User: The target is the Ner winged helix-turn-helix DNA-binding domain-containing protein from Azospirillum.

Target sequence: MAKPVVPLDPADRRDWVISALRRKGSSMRQIAFQIGVCPQAVAQALHLPSARIEAALAEKLELAVQDLFPERYRADGTRLCRTRLPDRKAA

Starting nanobody, numbered sequentially along the chain: EVKLVESGGGLVQPGGSLRLSCAASGSIFSLDEMGWYRQTPGKQRDLVADITLRGYIYYGDSVKGRFTISRDNTKNTVYLQMNSLKPEDTAVYYCYGQDDDLQEYWGQGTQVTVSS

The predicted pose of the binder on its target:
């Protein structure tokens, strides 16, 4: 089975992540529950940087975080973007 | 405000086909994800198939190759073409939708029975 290429376009990537999580027996809502954030925060992480949510998504999808969000990380995994503040208020 | 209405269920012989439809109605809206779950008595709902707004598709392993999901975004309608049906496919099938805030919407369910 060929490895999927993660779309760089945010709308395509969002849809790709939705489907890819289903293939892993999970969902964006399940990710939210597991890490203690509201579902809206997970949905927003596809548009606005959030290091915690990005890491949780990458872990579930069995990808390095820089492979899932290459515009937000260097190839070595060093983060390029600030985390948005609201991620800590959910749950 | 969002309402999902299923149609197309019924009784069919093994090897037969059915096509389920589910129309979403309400205020102006778009559902990022639409799909189908099924449930047999005493068991949890199982995800059968799912399609995103931009056309990414998931199928459960037990239905791959036999079922085809599609959607018509101009009608806010999702379809499930079920071919080569087996007695094991007998269940109540629920239309499912999720918006961009991950709010879930469920239909009332339609019975599919595969029996000789």
């Amino acid at each position: 089975m060929a490895k999927p290429v993660v779309p760089l376009d945010p709308a395509d990537r969002r849809d790709w992540v939705i489907s890819a999580l289903r293939r892993k027996g999970s969902s964006m809502r399940q990710i939210a529950f597991q890490i203690g954030v509201c579902p809206q925060a997970v949905a927003q992480a596809l548009h606005l940087p959030s290091a915690r949510i990005e890491a949780a998504l990458a872990e579930k999808l069995e990808l390095a975080v820089q492979d899932l969000f290459p515009e937000r990380y260097r190839a070595d995994g060093t983060r390029l973007c600030r985390t948005r503040l609201p991620d800590r208020k959910a749950a | 405000e969002v309402k999902l209405v299923e149609s197309g269920g019924g009784l069919v012989q093994p090897g037969g086909s059915l096509r389920l439809s589910c129309a979403a109605s309400g205020s102006i809206f778009s559902l990022d994800e639409m799909g189908w779950y099924r449930q047999t008595p005493g068991k949890q709902r199982d995800l059968v198939a799912d399609i995103t707004l931009r056309g990414y598709i998931y199928y459960g392993d037990s239905v791959k190759g036999r079922f085809t999901i599609s959607r018509d975004n101009t009608k806010n309608t999702v379809y499930l073409q079920m071919n080569s049906l087996k007695p094991e496919d007998t269940a109540v099938y629920y239309c499912y939708g999720q918006d961009d805030d991950l709010q879930e919407y469920w239909g009332q369910g339609t019975q599919v029975t595969v029996s000789s």

Reply: All structures and binding outcomes here are predictions, with no measured affinities behind them.

User: The first mutant is Y56T, in the nanobody's CDR2. Tyr56 rests against the target's Asp15 and Trp16. What happens with threonine?

Reply: Predicted binding is greatly reduced, and no reliable complex emerges. Threonine is probably too short to cover the helix surface that the ring does.

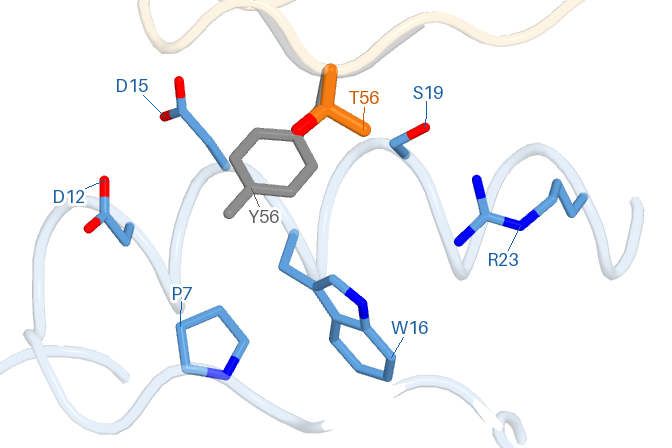
Y56T overlaid on the starting pose near target Asp15 and Trp16, with the old side chain gray, the new one orange and target residues blue. Here and below, any dashes link polar atoms that lie close in one sampled model; the text goes by what most predictions agree on, which may be fewer bonds.

User: What about Q98T in CDR3, where Gln98 only grazes the target's Arg29?

Reply: Predicted affinity is lower. Thr98 makes no lasting contact, while the binder's Asp50 gains a salt bridge to target Arg22. These contacts don't explain the decline.

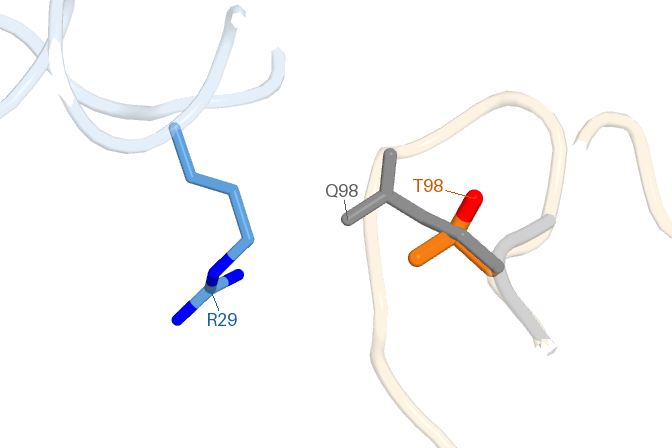
Q98T beside target Arg29.

User: Take R54H, Y56G and I57T together in CDR2. Arg54 lies against target Ala11, Asp12 and Asp15, with a salt bridge to Asp12 and a backbone hydrogen bond to Asp15. Tyr56 covers Asp15 and Trp16, and Ile57 makes a backbone hydrogen bond with target Ser19.

Reply: The combination is predicted to be harmful, and its placement is uncertain. Losing both the arginine and the tyrosine ring could be responsible, but no single change can be blamed.

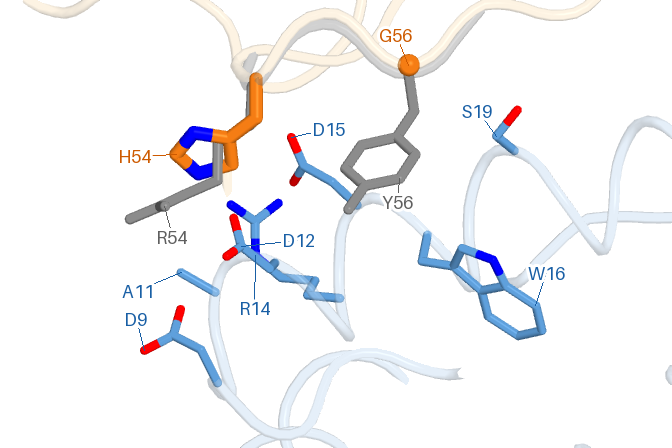
R54H and Y56G overlaid on the starting pose near target Asp12, Asp15 and Trp16.

User: And L102H in CDR3? Leu102 nestles among the target's Met28, Arg29, Pro39 and Ala43, and has a backbone hydrogen bond with Arg29.

Reply: Predicted affinity is much lower, with no dependable binding arrangement. This largely nonpolar hollow probably suits leucine better than a flat, polar ring.

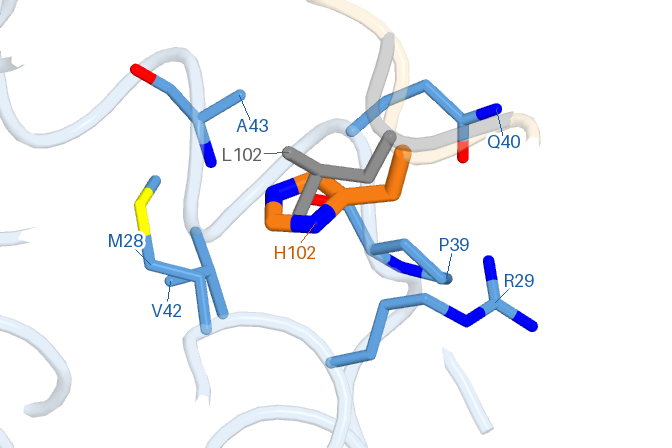
L102H overlaid on the starting pose among target Met28, Arg29, Pro39 and Ala43.

User: How does D50T fare? Asp50, in CDR2, has only slight contact with target Arg22.

Reply: Predicted binding is improved, and this mutant becomes the current lead. Thr50 only brushes Arg22 too, so the contacts offer no explanation. Possibly a neutral residue fits better here, with the binder's Glu33 already pairing with that arginine.

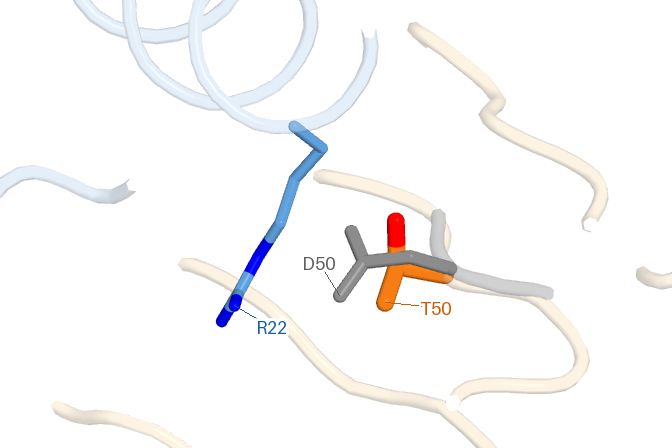
D50T beside target Arg22.

User: On that lead, what does L102R do? It replaces the leucine held by target Met28, Arg29, Pro39 and Ala43.

Reply: It is predicted to be very harmful, leaving no trustworthy pose. Arginine would bring positive charge into a nonpolar site beside target Arg29. As with histidine, leucine's shape and hydrophobicity seem to be missed.

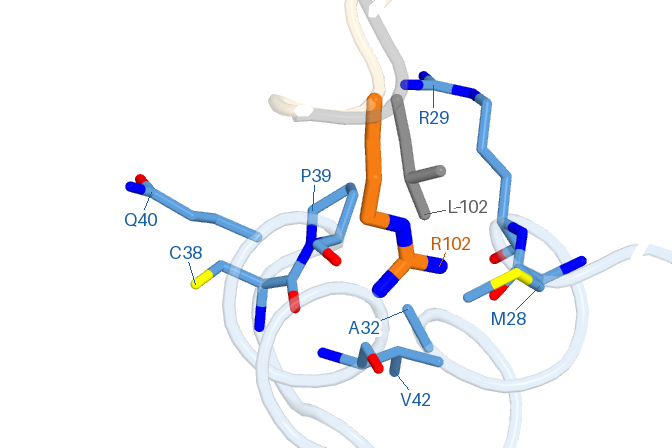
L102R overlaid on the lead's pose near target Met28, Arg29 and Pro39.

User: Consider Y58H in CDR2 with Q98W and Q103E in CDR3. Tyr58 leans on target Arg22 and Arg23, Gln98 skims Arg29, and Gln103 has no consistent target contact.

Reply: Predicted binding is sharply reduced, and the complex cannot be placed with confidence. Tyr58 has the most contact to lose, but the effects of the three changes can't be separated.

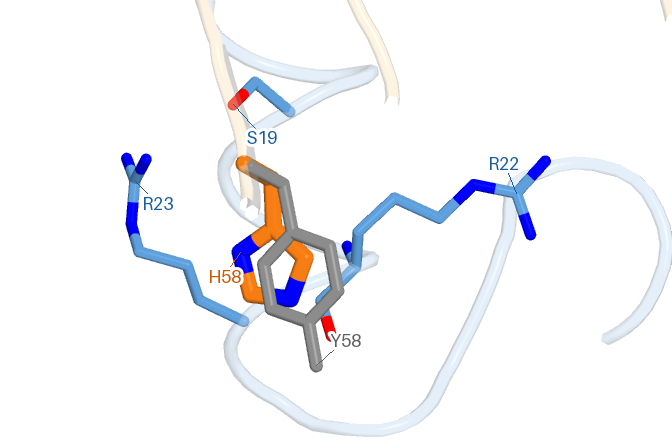
Y58H overlaid on the lead's pose near target Ser19, Arg22 and Arg23.

User: What if Y56W puts a larger ring where tyrosine meets target Asp15 and Trp16?

Reply: Predicted affinity is far lower, with no reliable pose. Since threonine also fares badly, the site seems to need tyrosine's particular size and shape, and aromatic character alone is not enough.

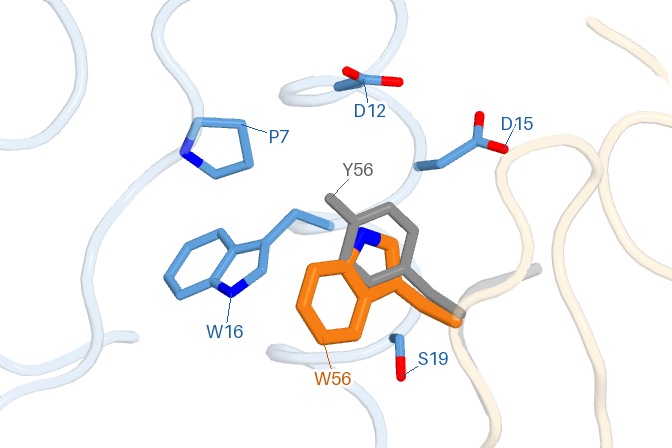
Y56W overlaid on the lead's pose near target Asp15 and Trp16.

User: And R54S? Arg54 contacts target Ala11, Asp12 and Asp15 and forms a salt bridge with Asp12, though it also sits near the like charge of target Arg14.

Reply: Predicted binding is reduced. Ser54 keeps the backbone bond and packing with Asp15 and adds a hydrogen bond to it. However, the salt bridge goes, and the binder's Thr52 and Leu53 lose their hydrogen bonds to Asp15. Arginine's reach and charge on this acidic patch seem to outweigh any repulsion.

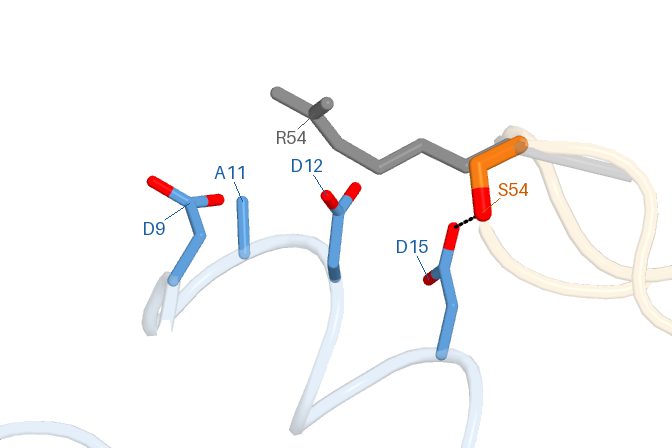
R54S near target Asp9, Ala11, Asp12 and Asp15.

User: What comes of G55L in CDR2 with Q98T and D101W in CDR3? Gly55 just brushes target Asp15, Gln98 grazes Arg29, and Asp101 rests on Gln40.

Reply: Together they are predicted to be helpful, and all three enter the current lead. Trp101 spreads across target Gln40 and Gln44, while Leu55 hardly meets Asp15 and Thr98 has no lasting contact. The broad ring is a plausible source of the gain, especially as Q98T alone is unfavorable in the starting design, but no mutant isolates it.

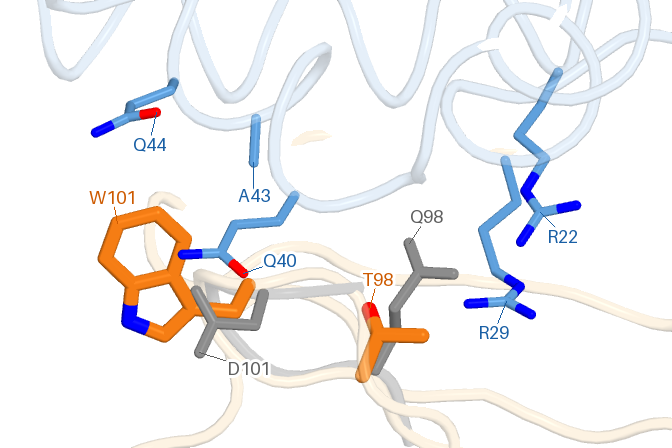
D101W and Q98T with target Arg29, Gln40 and Gln44.

User: What about E104A in CDR3? Glu104 lies along target Arg29 and forms a salt bridge with it.

Reply: Predicted affinity is much lower, and no convincing complex remains. Alanine has neither the charge nor the length to engage Arg29, which suggests this pairing is an anchor.

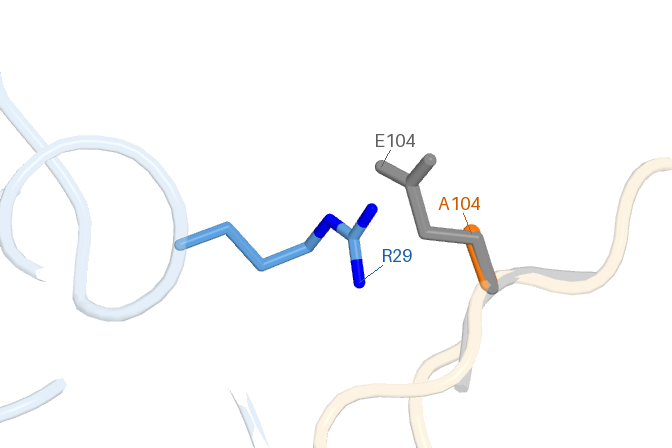
E104A overlaid on the lead's pose beside target Arg29.

User: How about L53Y in CDR2, where Leu53 makes a backbone hydrogen bond with target Asp15?

Reply: Predicted binding is essentially unchanged, so the lead keeps leucine. Tyr53 retains the bond, though the binder's Arg54 loses a salt bridge to target Asp9. The ring adds no contact, so side-chain identity probably matters little here.

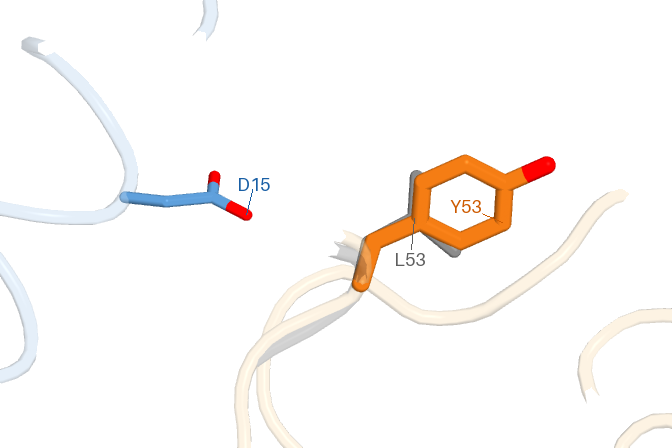
L53Y beside target Asp15.

User: And D100Y in CDR3? Asp100 has a backbone hydrogen bond with target Arg14.

Reply: Predicted affinity is higher, and Tyr100 joins the current lead. It keeps that bond, lies against target Arg14 and His47, and hydrogen-bonds to His47. A long ring with a polar tip likely uses surface that aspartate cannot reach. The gain comes despite the binder's Arg54 losing its bridge to target Asp9.

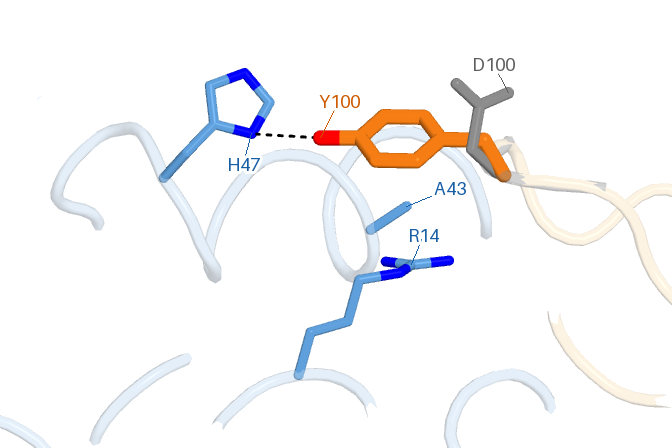
D100Y with target Arg14, Ala43 and His47.

User: In CDR1, Asp32 forms a salt bridge with target Arg14. What does D32N do?

Reply: It is predicted to be harmless, with no clear gain, and the lead keeps Asp32. Asn32 only skims Arg14, while the binder's Arg54 regains its bridge to target Asp9. The Asp32 bridge appears dispensable, or its loss is offset.

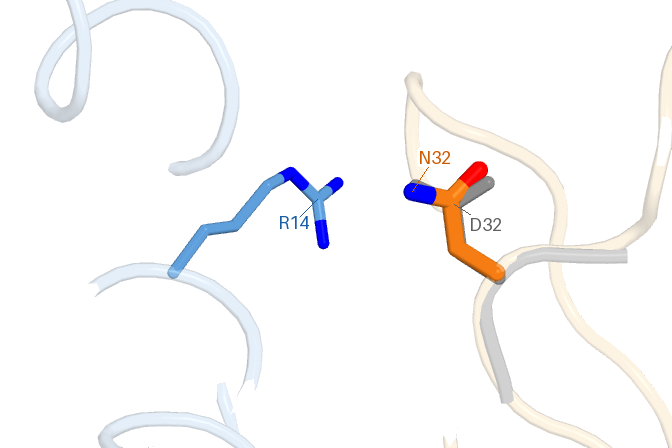
D32N beside target Arg14.

User: What happens with Y58R, replacing the ring that lies on target Arg22 and Arg23?

Reply: Predicted binding is greatly reduced, without a dependable pose. Tyrosine can lie flat against arginine side chains, whereas another arginine probably gives up that fit and adds repulsion.

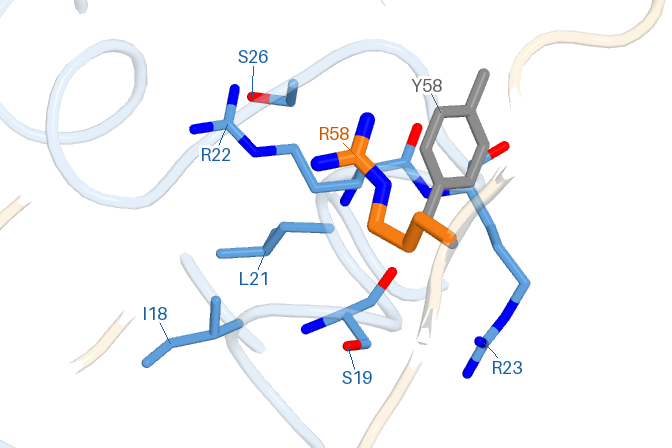
Y58R overlaid on the lead's pose near target Ser19, Arg22 and Arg23.

User: Take D32V, Y58A and Y96N together. Asp32 pairs with target Arg14, Tyr58 covers Arg22 and Arg23, and Tyr96 in CDR3 hydrogen-bonds to Arg22.

Reply: Predicted affinity is lower. Val32 settles against target Arg14 and Ile18, but Ala58 only grazes Ser19, Arg22 and Arg23, and Asn96 has no stable contact. The binder's Tyr100 also loses its backbone bond to Arg14. Removing two tyrosines around Arg22 is a plausible cause, though the changes can't be judged individually.

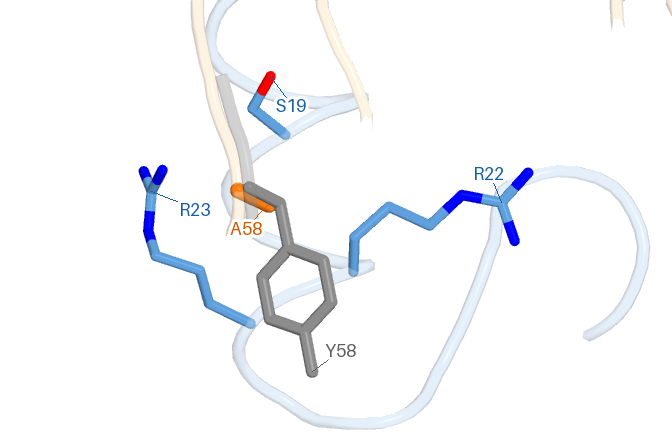
Y58A near target Ser19, Arg22 and Arg23.

User: And L53I, at the leucine with the backbone hydrogen bond to target Asp15?

Reply: Predicted binding is about unchanged, and the lead stays as it is. Ile53 loses the bond and only brushes Asp15. As with tyrosine, the position appears tolerant, and even this bond seems to count for little.

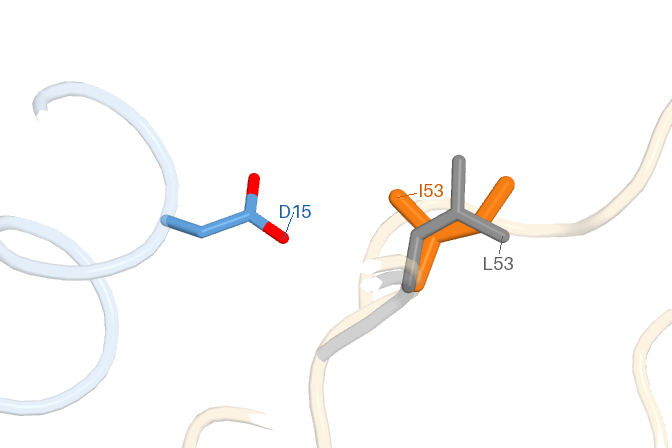
L53I beside target Asp15.

User: Which design is best overall, and what does this target want from a binder?

Reply: The best carries D50T, G55L, Q98T, D100Y and D101W. Its predicted binding is greatly improved over the start, and its interface is modelled with confidence.

Final sequence: EVKLVESGGGLVQPGGSLRLSCAASGSIFSLDEMGWYRQTPGKQRDLVATITLRLYIYYGDSVKGRFTISRDNTKNTVYLQMNSLKPEDTAVYYCYGTDYWLQEYWGQGTQVTVSS

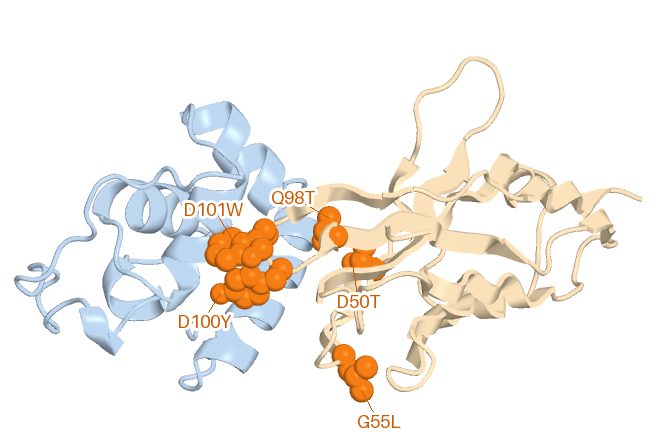
The final complex, with the target pale blue, the binder pale orange and side chains that differ from the start as orange spheres.

The predictions favor keeping a few closely fitted side chains. In CDR2, these are Arg54 against the target's acidic Asp12 and Asp15, Tyr56 on Asp15 and Trp16, and Tyr58 on Arg22 and Arg23. In CDR3, they are nonpolar Leu102 among target Met28, Pro39 and Ala43, and acidic Glu104 paired with Arg29. The binder's Glu33, Tyr37, Leu47 and Tyr96 also surround target Arg22, though none is changed on its own.

Predicted gains come from threonine at binder position 50, tyrosine at 100 reaching target Arg14 and His47, and, less certainly, tryptophan at 101 over Gln40 and Gln44. Position 53 accepts tyrosine or isoleucine, and 32 accepts asparagine. The predictions argue against a smaller or bulkier residue at 56, histidine or arginine at 102, arginine at 58, and trimming away the charged side chains at 54 and 104.